The binder, a nanobody, covers a patch of helix, strand and loop on a DUF4440 domain-containing protein from Pseudomonadota, where hydrophobic side chains lie alongside polar and acidic ones. All structures and effects described here are predicted, and none rests on measurement.

Target sequence: MTLQALQAAVADLNLRWDAAFNRGDAAALAALYDEQGAVLPAGGNAALGSAQIEALFAGAIDQGLHNHRIEQHAVIGDSEVATQRGRWSAQANGEGGLQTFSGHLTMVYRRQPDRSWRLITHIWN

Starting binder sequence: DVQLVESGGGLVQPGGSLRLSCAASGFTFPDYNMGWFRQAPGKEREFIGAIDSLILLKFYAVSVKGRFTISRDNSKNTLYLQMNSLRPEDTAVYYCAALLRRQLSNRNADYWGQGTLVTVSS

Backbone model:
């Protein structure tokens, strides 16, 4: 697998992640993760496994987070395990007006027998 | 019975700092979105900031962003507001508020504290 092919695969996963979040589809978001995947928020409890991951992102969507975007900066890995370093941003409307949130993220992927990728670890600050 | 008790208010000079606390009891504090509001004499109550219960995102009014920091300690059932670079226009009664699962607003809070007075004057 070339570095270009790996970068393109991660970019596609980022677009699918953003699309699912931005249409409010927490179940589709959770399906991007391994069934024993982990999400590690900046300030909250870890979400371990599909049900907790779905509930975490459903809660974030319900609180009005929208316009999520992943900006891919670096990808390393091979045909079995990959990771990206990047940034995220999102917005929410509240009593104080529109606010933008952003930070760094790392995502780790494992290749599946069907050649697809699933998230196994996702952390942000 | 649910209680939200604010403390830490007082008189401070312009440019000074204060830290407000809100001690919570009678509900499952970690499940609640928490926030601060203020009301100056003759004015409507104004949103200051909020911190969510799930991933601890911090929301701020434009008038205080960069000067105020909201935080919470779930082990102590306590909400905090660090106020730096205080100005005379920050003079107000500051209120703590709580809401299960949804964004706080003047019209959308389950519980309110009784407030603590902050006066910024030379």
């Amino acid at each position: 697998m070339t570095l270009q092919a790996l970068q393109a695969a991660v970019a596609d996963l980022n677009l699918r992640w953003d699309a699912a979040f931005n249409r409010g589809d927490a179940a589709a978001l959770a399906a991007l993760y391994d069934e024993q995947g982990a999400v590690l928020p900046a300030g909250g409890n870890a979400a371990l496994g599909s049900a907790q991951i779905e509930a975490l992102f459903a809660g974030a969507i319900d609180q009005g987070l929208h316009n999520h975007r992943i900006e891919q900066h670096a990808v390393i890995g091979d045909s079995e395990v990959a990771t990206q370093r990047g940034r995220w941003s999102a917005q929410a409307n509240g009593e104080g007006g529109l606010q933008t949130f952003s930070g760094h993220l790392t995502m780790v992927y494992r290749r599946q027998p069907d050649r697809s990728w699933r998230l196994i670890t996702h952390i942000w600050n | 019975d649910v209680q939200l008790v604010e403390s830490g208010g007082g008189l401070v000079q312009p440019g000074g700092s204060l830290r407000l606390s809100c001690a919570a009891s009678g509900f499952t504090f970690p499940d609640y979105n928490m926030g601060w509001f203020r009301q100056a004499p003759g004015k409507e109550r104004e949103f200051i900031g909020a911190i969510d219960s799930l991933i601890l995102l911090k929301f701020y009014a434009v008038s205080v962003k960069g000067r105020f920091t909201i935080s919470r300690d779930n082990s102590k059932n306590t909400l905090y507001l660090q106020m730096n670079s205080l100005r005379p226009e920050d003079t107000a009664v500051y209120y703590c508020a709580a809401l299960l699962r949804r964004q706080l607003s003047n019209r959308n809070a389950d519980y309110w504290g009784q407030g603590t007075l902050v006066t910024v004057s030379s």

Numbering is sequential along each chain and follows no antibody scheme. At the start, CDR2 supplies most of the contacts, reaching target Pro41, Gly43, Leu56, Gly59, Gln63, Leu65, Ala92, Gln99, Phe101 and Trp124. CDR3 hydrogen-bonds to the backbone of target Gln63 and Asn93. In the framework, Phe47 rests on target Glu95 and Gly96, and Tyr60 forms a backbone hydrogen bond with target Gln99.

## Serine in place of Ile55

Serine in place of binder Ile55, in CDR2, gives a large predicted loss against the starting design. Isoleucine nestles against target Pro41, Leu56 and Trp124, whereas the variant has no reliable placement. A small polar side chain probably cannot cover this hydrophobic patch.

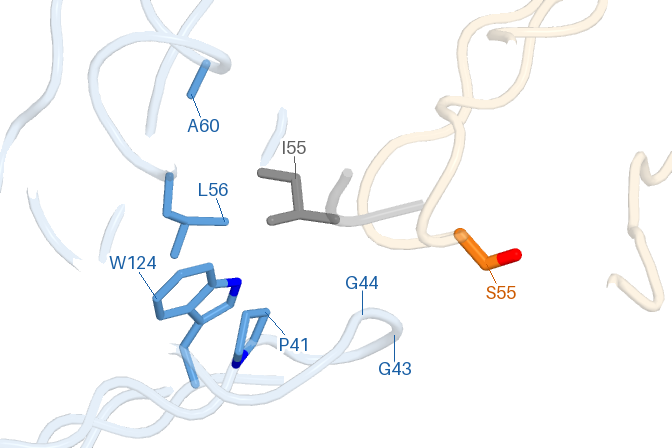
Serine (orange) in place of binder Ile55 (gray), overlaid on the earlier pose, with target Pro41, Gly43, Gly44, Leu56, Ala60 and Trp124 in blue. Dashes in these pictures mark polar contacts in a single prediction; the text follows the consensus of the predictions, so the two can differ.

## Isoleucine in place of Asp52

With isoleucine in place of Asp52 in CDR2, the variant ranks far lower. The aspartate lies against target Gln63, and after the edit the binding mode is uncertain. A branched hydrocarbon may be a poor neighbor for that polar amide.

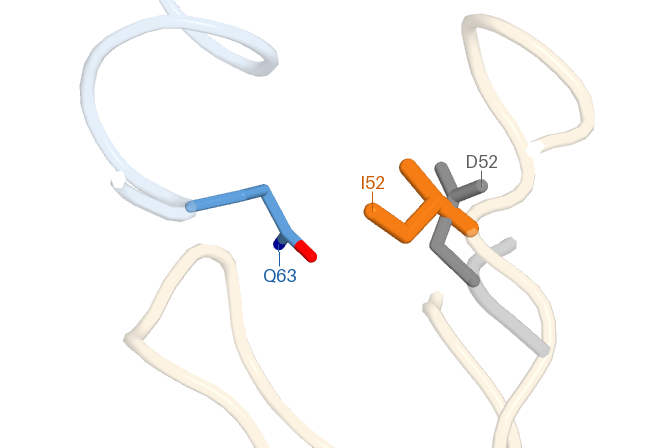
Isoleucine in place of binder Asp52, with target Gln63.

## Leucine in place of Gln103

Leucine in place of Gln103, in CDR3, leaves predicted affinity about the same. Glutamine hydrogen-bonds to the backbone of target Gln63 and Asn93, which leucine only grazes. These bonds may add little net benefit, perhaps because water can replace them. The starting sequence remains the working design.

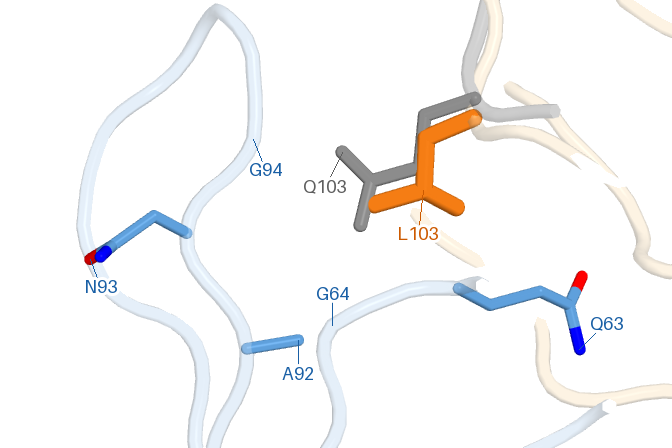
Leucine in place of binder Gln103, with target Gln63, Gly64, Ala92, Asn93 and Gly94.

## Glycine in place of Lys58

Glycine in place of Lys58, in CDR2, is strongly disfavored by the calculation. Lysine only brushes target Gln99 and Phe101, so lost contact hardly explains why the variant lacks a dependable pose. Glycine might loosen the backbone between binder Leu57 and Phe59, which both rest on target Phe101.

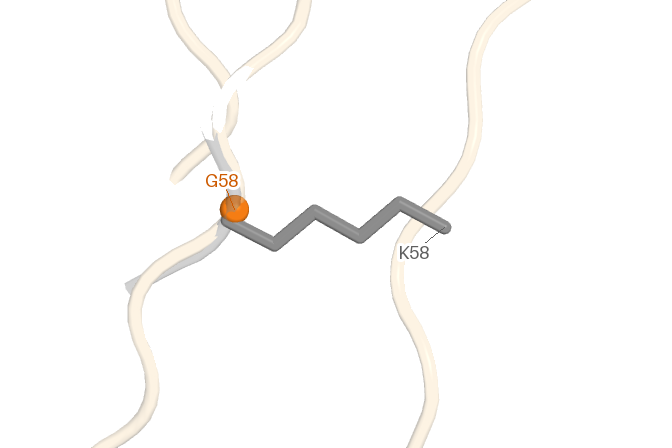
Glycine in place of binder Lys58, overlaid on the earlier pose, with no target residue close enough to draw.

## Lysine in place of Leu100

Lysine in place of Leu100, in CDR3, brings a predicted gain, and this variant becomes the working design. Neither residue touches the target consistently. Elsewhere, binder Arg102 gains backbone hydrogen bonds to target Asp62 and Gln63, while binder Phe59 loses contact with target Ala92. The benefit seems indirect, possibly through a shift in CDR3.

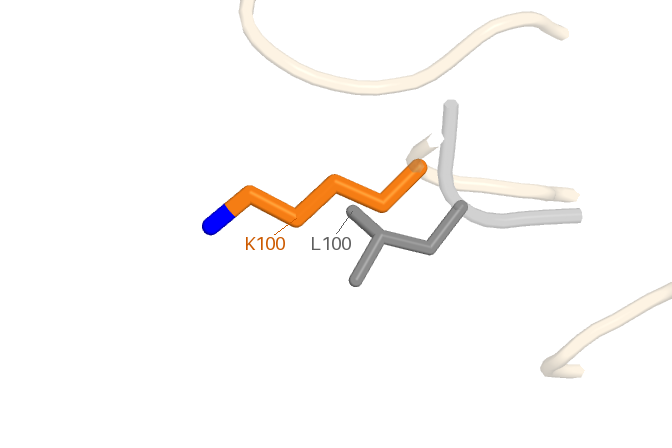
Lysine in place of binder Leu100, with no target residue close enough to draw.

## Asparagine in place of Leu56

With asparagine in place of binder Leu56, in CDR2, the variant ranks about level with the working design, and leucine stays. Leucine lies across target Gly43 and Gly44; asparagine keeps contact with Gly43 and hydrogen-bonds to its backbone, which glycine leaves accessible. Binder Phe59 gains contact with target Ala92 and Gly94, but binder Arg102 loses its backbone bonds and binder Ser105 leaves target Glu95. These changes may offset one another.

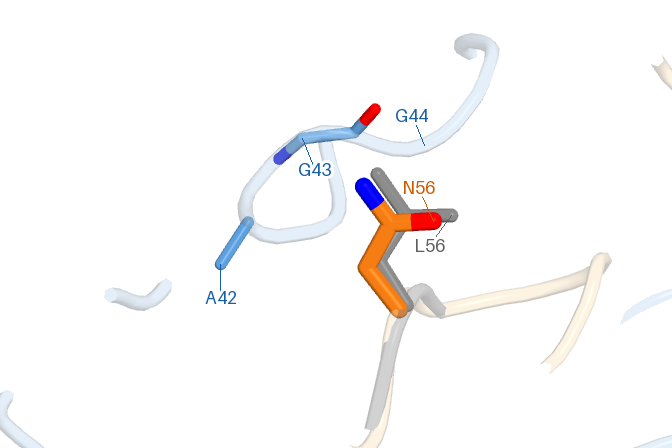
Asparagine in place of binder Leu56, with target Ala42, Gly43 and Gly44.

## Tyrosine in place of Arg102

Tyrosine in place of Arg102, in CDR3, makes predicted affinity much lower. Arginine forms backbone hydrogen bonds with target Asp62 and Gln63, while the variant cannot be placed with confidence. A rigid, neutral ring probably suits this acidic site less than a flexible, positive chain does.

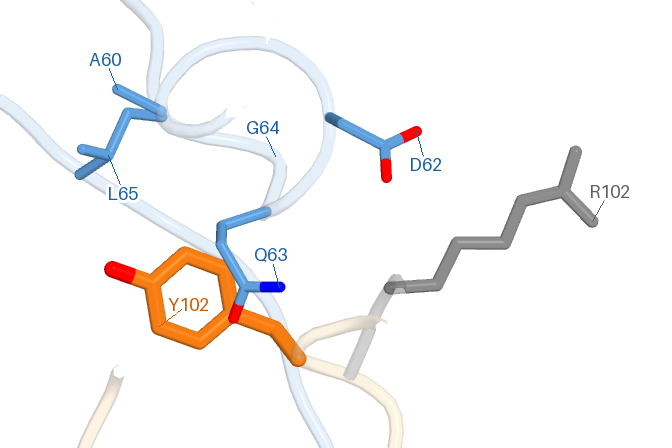
Tyrosine in place of binder Arg102, overlaid on the earlier pose, with target Ala60 and Asp62 through Leu65.

## Asparagine in place of Arg102

Asparagine in place of binder Arg102 ranks lower. It touches target Asp62 but lacks the backbone bonds to that residue and Gln63. Binder Gln103 also loses its hydrogen bonds, although binder Asn33 gains one to target Gln63 and binder Phe59 regains target Ala92. A short, uncharged side chain may anchor CDR3 less well.

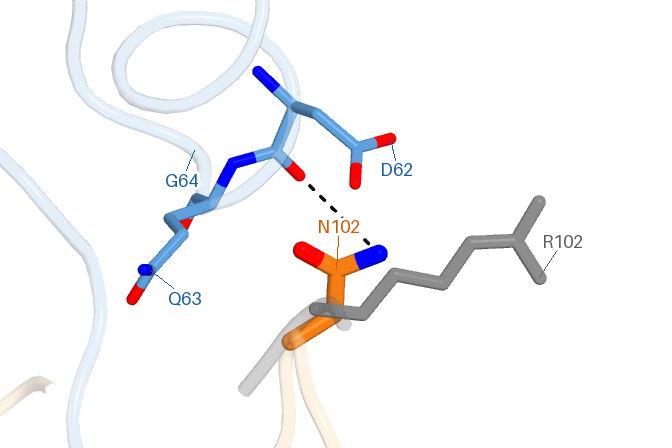
Asparagine in place of binder Arg102, with target Asp62, Gln63 and Gly64.

## Tyrosine in place of Arg101

For tyrosine in place of Arg101, in CDR3, the predicted loss is large. Arginine makes only glancing contact with target Asp62 and Gln63, and the variant yields no trustworthy pose. The contacts leave the loss unexplained, though attraction to the aspartate could act at a distance.

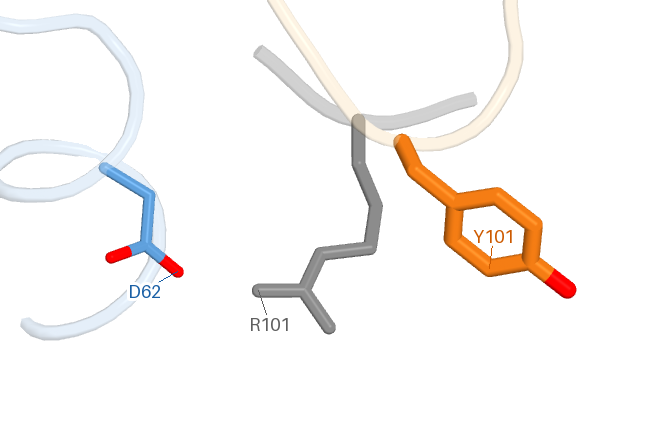
Tyrosine in place of binder Arg101, with target Asp62.

## Threonine in place of Ser105

Threonine in place of Ser105, in CDR3, is essentially neutral in the calculation and is not carried forward. Both small hydroxyl-bearing residues sit against target Glu95, and the extra methyl group appears to add nothing.

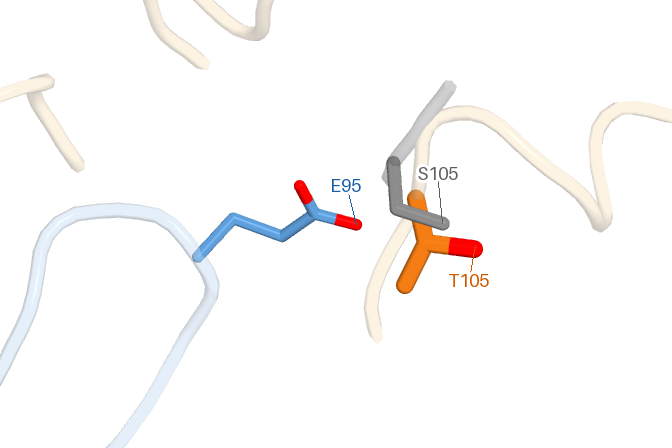
Threonine in place of binder Ser105, with target Glu95.

## Asparagine in place of Asp52

Asparagine in place of binder Asp52 ranks far below the working design. It keeps contact with target Gln63 and adds a hydrogen bond to it, as does binder Asn33, while binder Phe59 regains target Ala92. However, binder Ile55 leaves target Pro41 and binder Arg102 loses its backbone bonds. The new bonding may come at the cost of the wider fit.

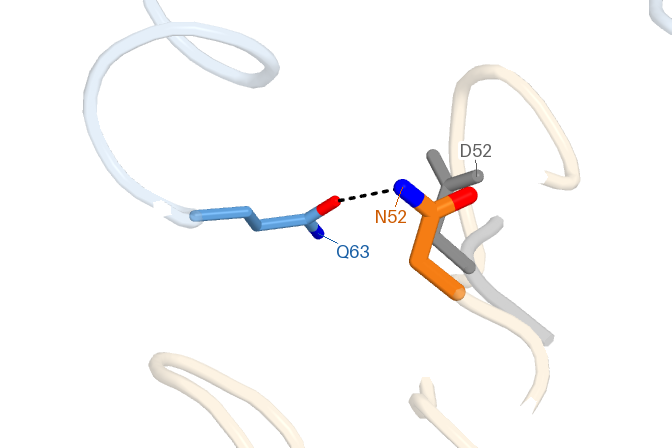
Asparagine in place of binder Asp52, with target Gln63.

## Aspartate in place of Leu56

With aspartate in place of binder Leu56, predicted affinity is far lower. Leucine's contact with target Gly43 and Gly44 gives way to an uncertain pose. Since the similarly sized asparagine is tolerated, charge is the likely problem: a carboxylate is costly to take out of water and cannot donate a hydrogen bond to backbone carbonyls.

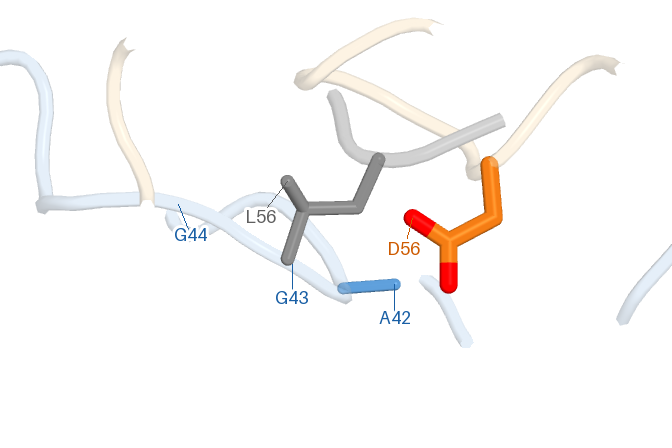
Aspartate in place of binder Leu56, with target Ala42, Gly43 and Gly44.

## Glutamate in place of Lys58

Glutamate in place of binder Lys58 produces a large predicted loss. Lysine's faint contact with target Gln99 and Phe101 offers no explanation, and the variant's placement is unreliable. Both glutamate and glycine remove a positive charge, so that charge, or lysine's support of CDR2, may matter.

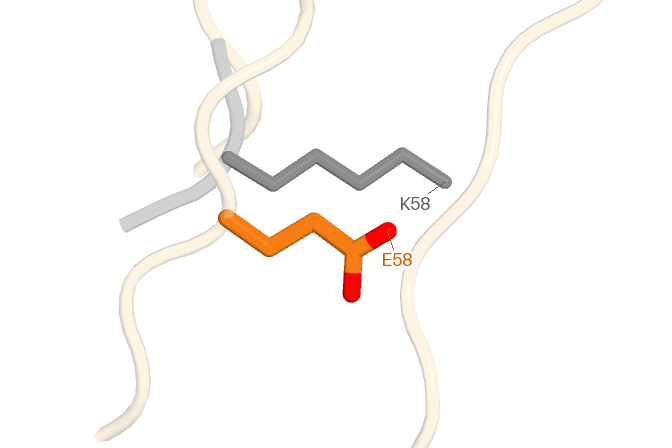
Glutamate in place of binder Lys58, with no target residue close enough to draw.

## Lysine in place of Arg102

Lysine in place of binder Arg102 is favored by the calculation and joins Lys100 in the working design. Lysine keeps the backbone bond to target Gln63 and trades the one to Asp62 for close packing, while binder Asn106 gains a backbone bond to target Glu95. Unlike tyrosine and asparagine, it preserves the positive charge, and its slimmer tip may fit better than arginine's.

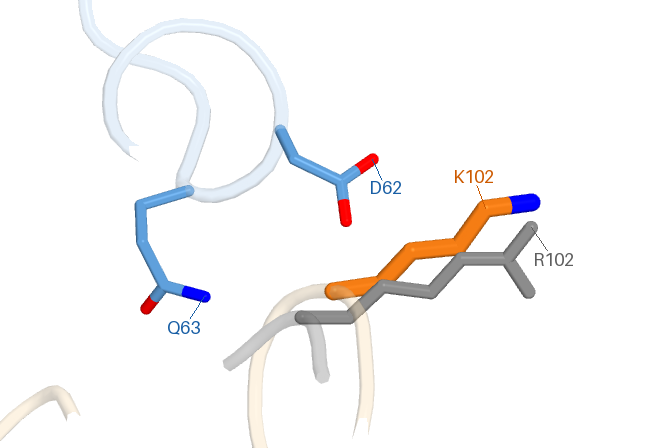
Lysine in place of binder Arg102, with target Asp62 and Gln63.

## Glycine in place of Arg101

With glycine in place of binder Arg101, the variant ranks much lower. In the working design, arginine now forms a salt bridge with target Asp62; glycine merely skims target Gln63. Binder Lys102 and Asn106 lose their backbone bonds, though binder Leu54 gains contact with target Gly59. As with tyrosine, loss of charge is a plausible cause, perhaps compounded here by loop flexibility.

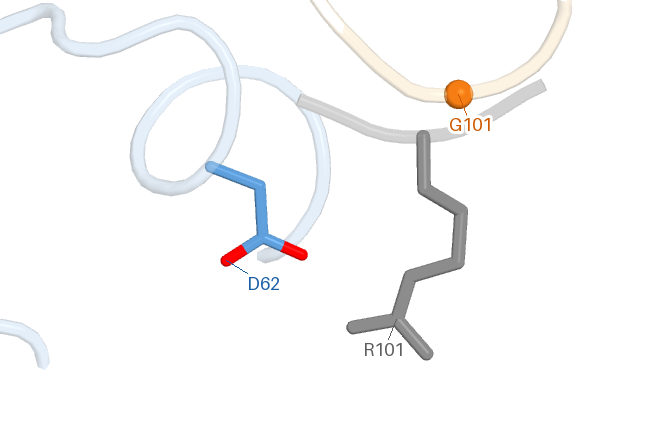
Glycine in place of binder Arg101, with target Asp62.

## Serine in place of Asp52

Serine in place of binder Asp52 gives higher predicted affinity and is kept. Like aspartate, it rests on target Gln63. Binder Ile55 gains contact with target Ala60 and binder Lys102 forms a salt bridge with target Asp62, while binder Phe47 leaves target Gly96 and binder Asn106 loses its backbone bond. Isoleucine and asparagine also remove the charge yet rank far lower, so serine's smaller size may be what helps, although those variants lack Lys102.

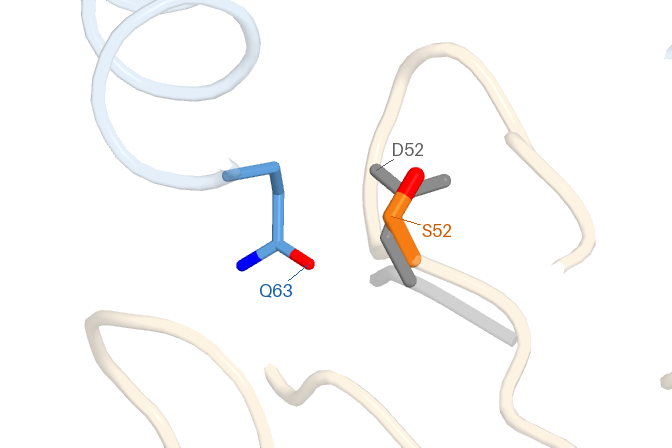
Serine in place of binder Asp52, with target Gln63.

## What the target wants from a binder

The best design overall carries serine in place of Asp52 and lysine in place of both Leu100 and Arg102, and it ranks far higher than the start.

Final binder sequence: DVQLVESGGGLVQPGGSLRLSCAASGFTFPDYNMGWFRQAPGKEREFIGAISSLILLKFYAVSVKGRFTISRDNSKNTLYLQMNSLRPEDTAVYYCAALKRKQLSNRNADYWGQGTLVTVSS

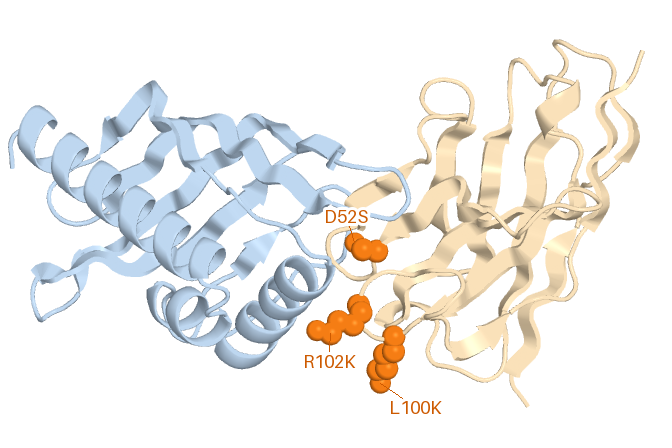
The final complex, with the target pale blue, the binder pale orange and the side chains of binder Ser52, Lys100 and Lys102 as orange spheres.

The predictions favor a largely hydrophobic CDR2, with Ile55 covering target Leu56, Ala60 and Trp124; serine there is strongly disfavored. Binder Leu57 and Phe59 meet target Phe101, and binder Phe47, Leu54 and Tyr60 extend the interface, though no variant tests these positions. Against target Gln63, binder position 52 does best with a small serine and poorly with isoleucine or asparagine. Over the target's glycines, binder position 56 accepts leucine or asparagine but not aspartate.

Near target Asp62, the calculation favors long, positive CDR3 side chains, Arg101 and Lys102, over every neutral replacement tried. It also prefers lysine at binder positions 58 and 100 despite little direct contact, and strongly disfavors glycine or glutamate at 58. Binder positions 103 and 105 touch the target but tolerate leucine and threonine, respectively. An extra hydrogen bond alone is a poor guide to predicted affinity here, since contacts elsewhere often shift with it.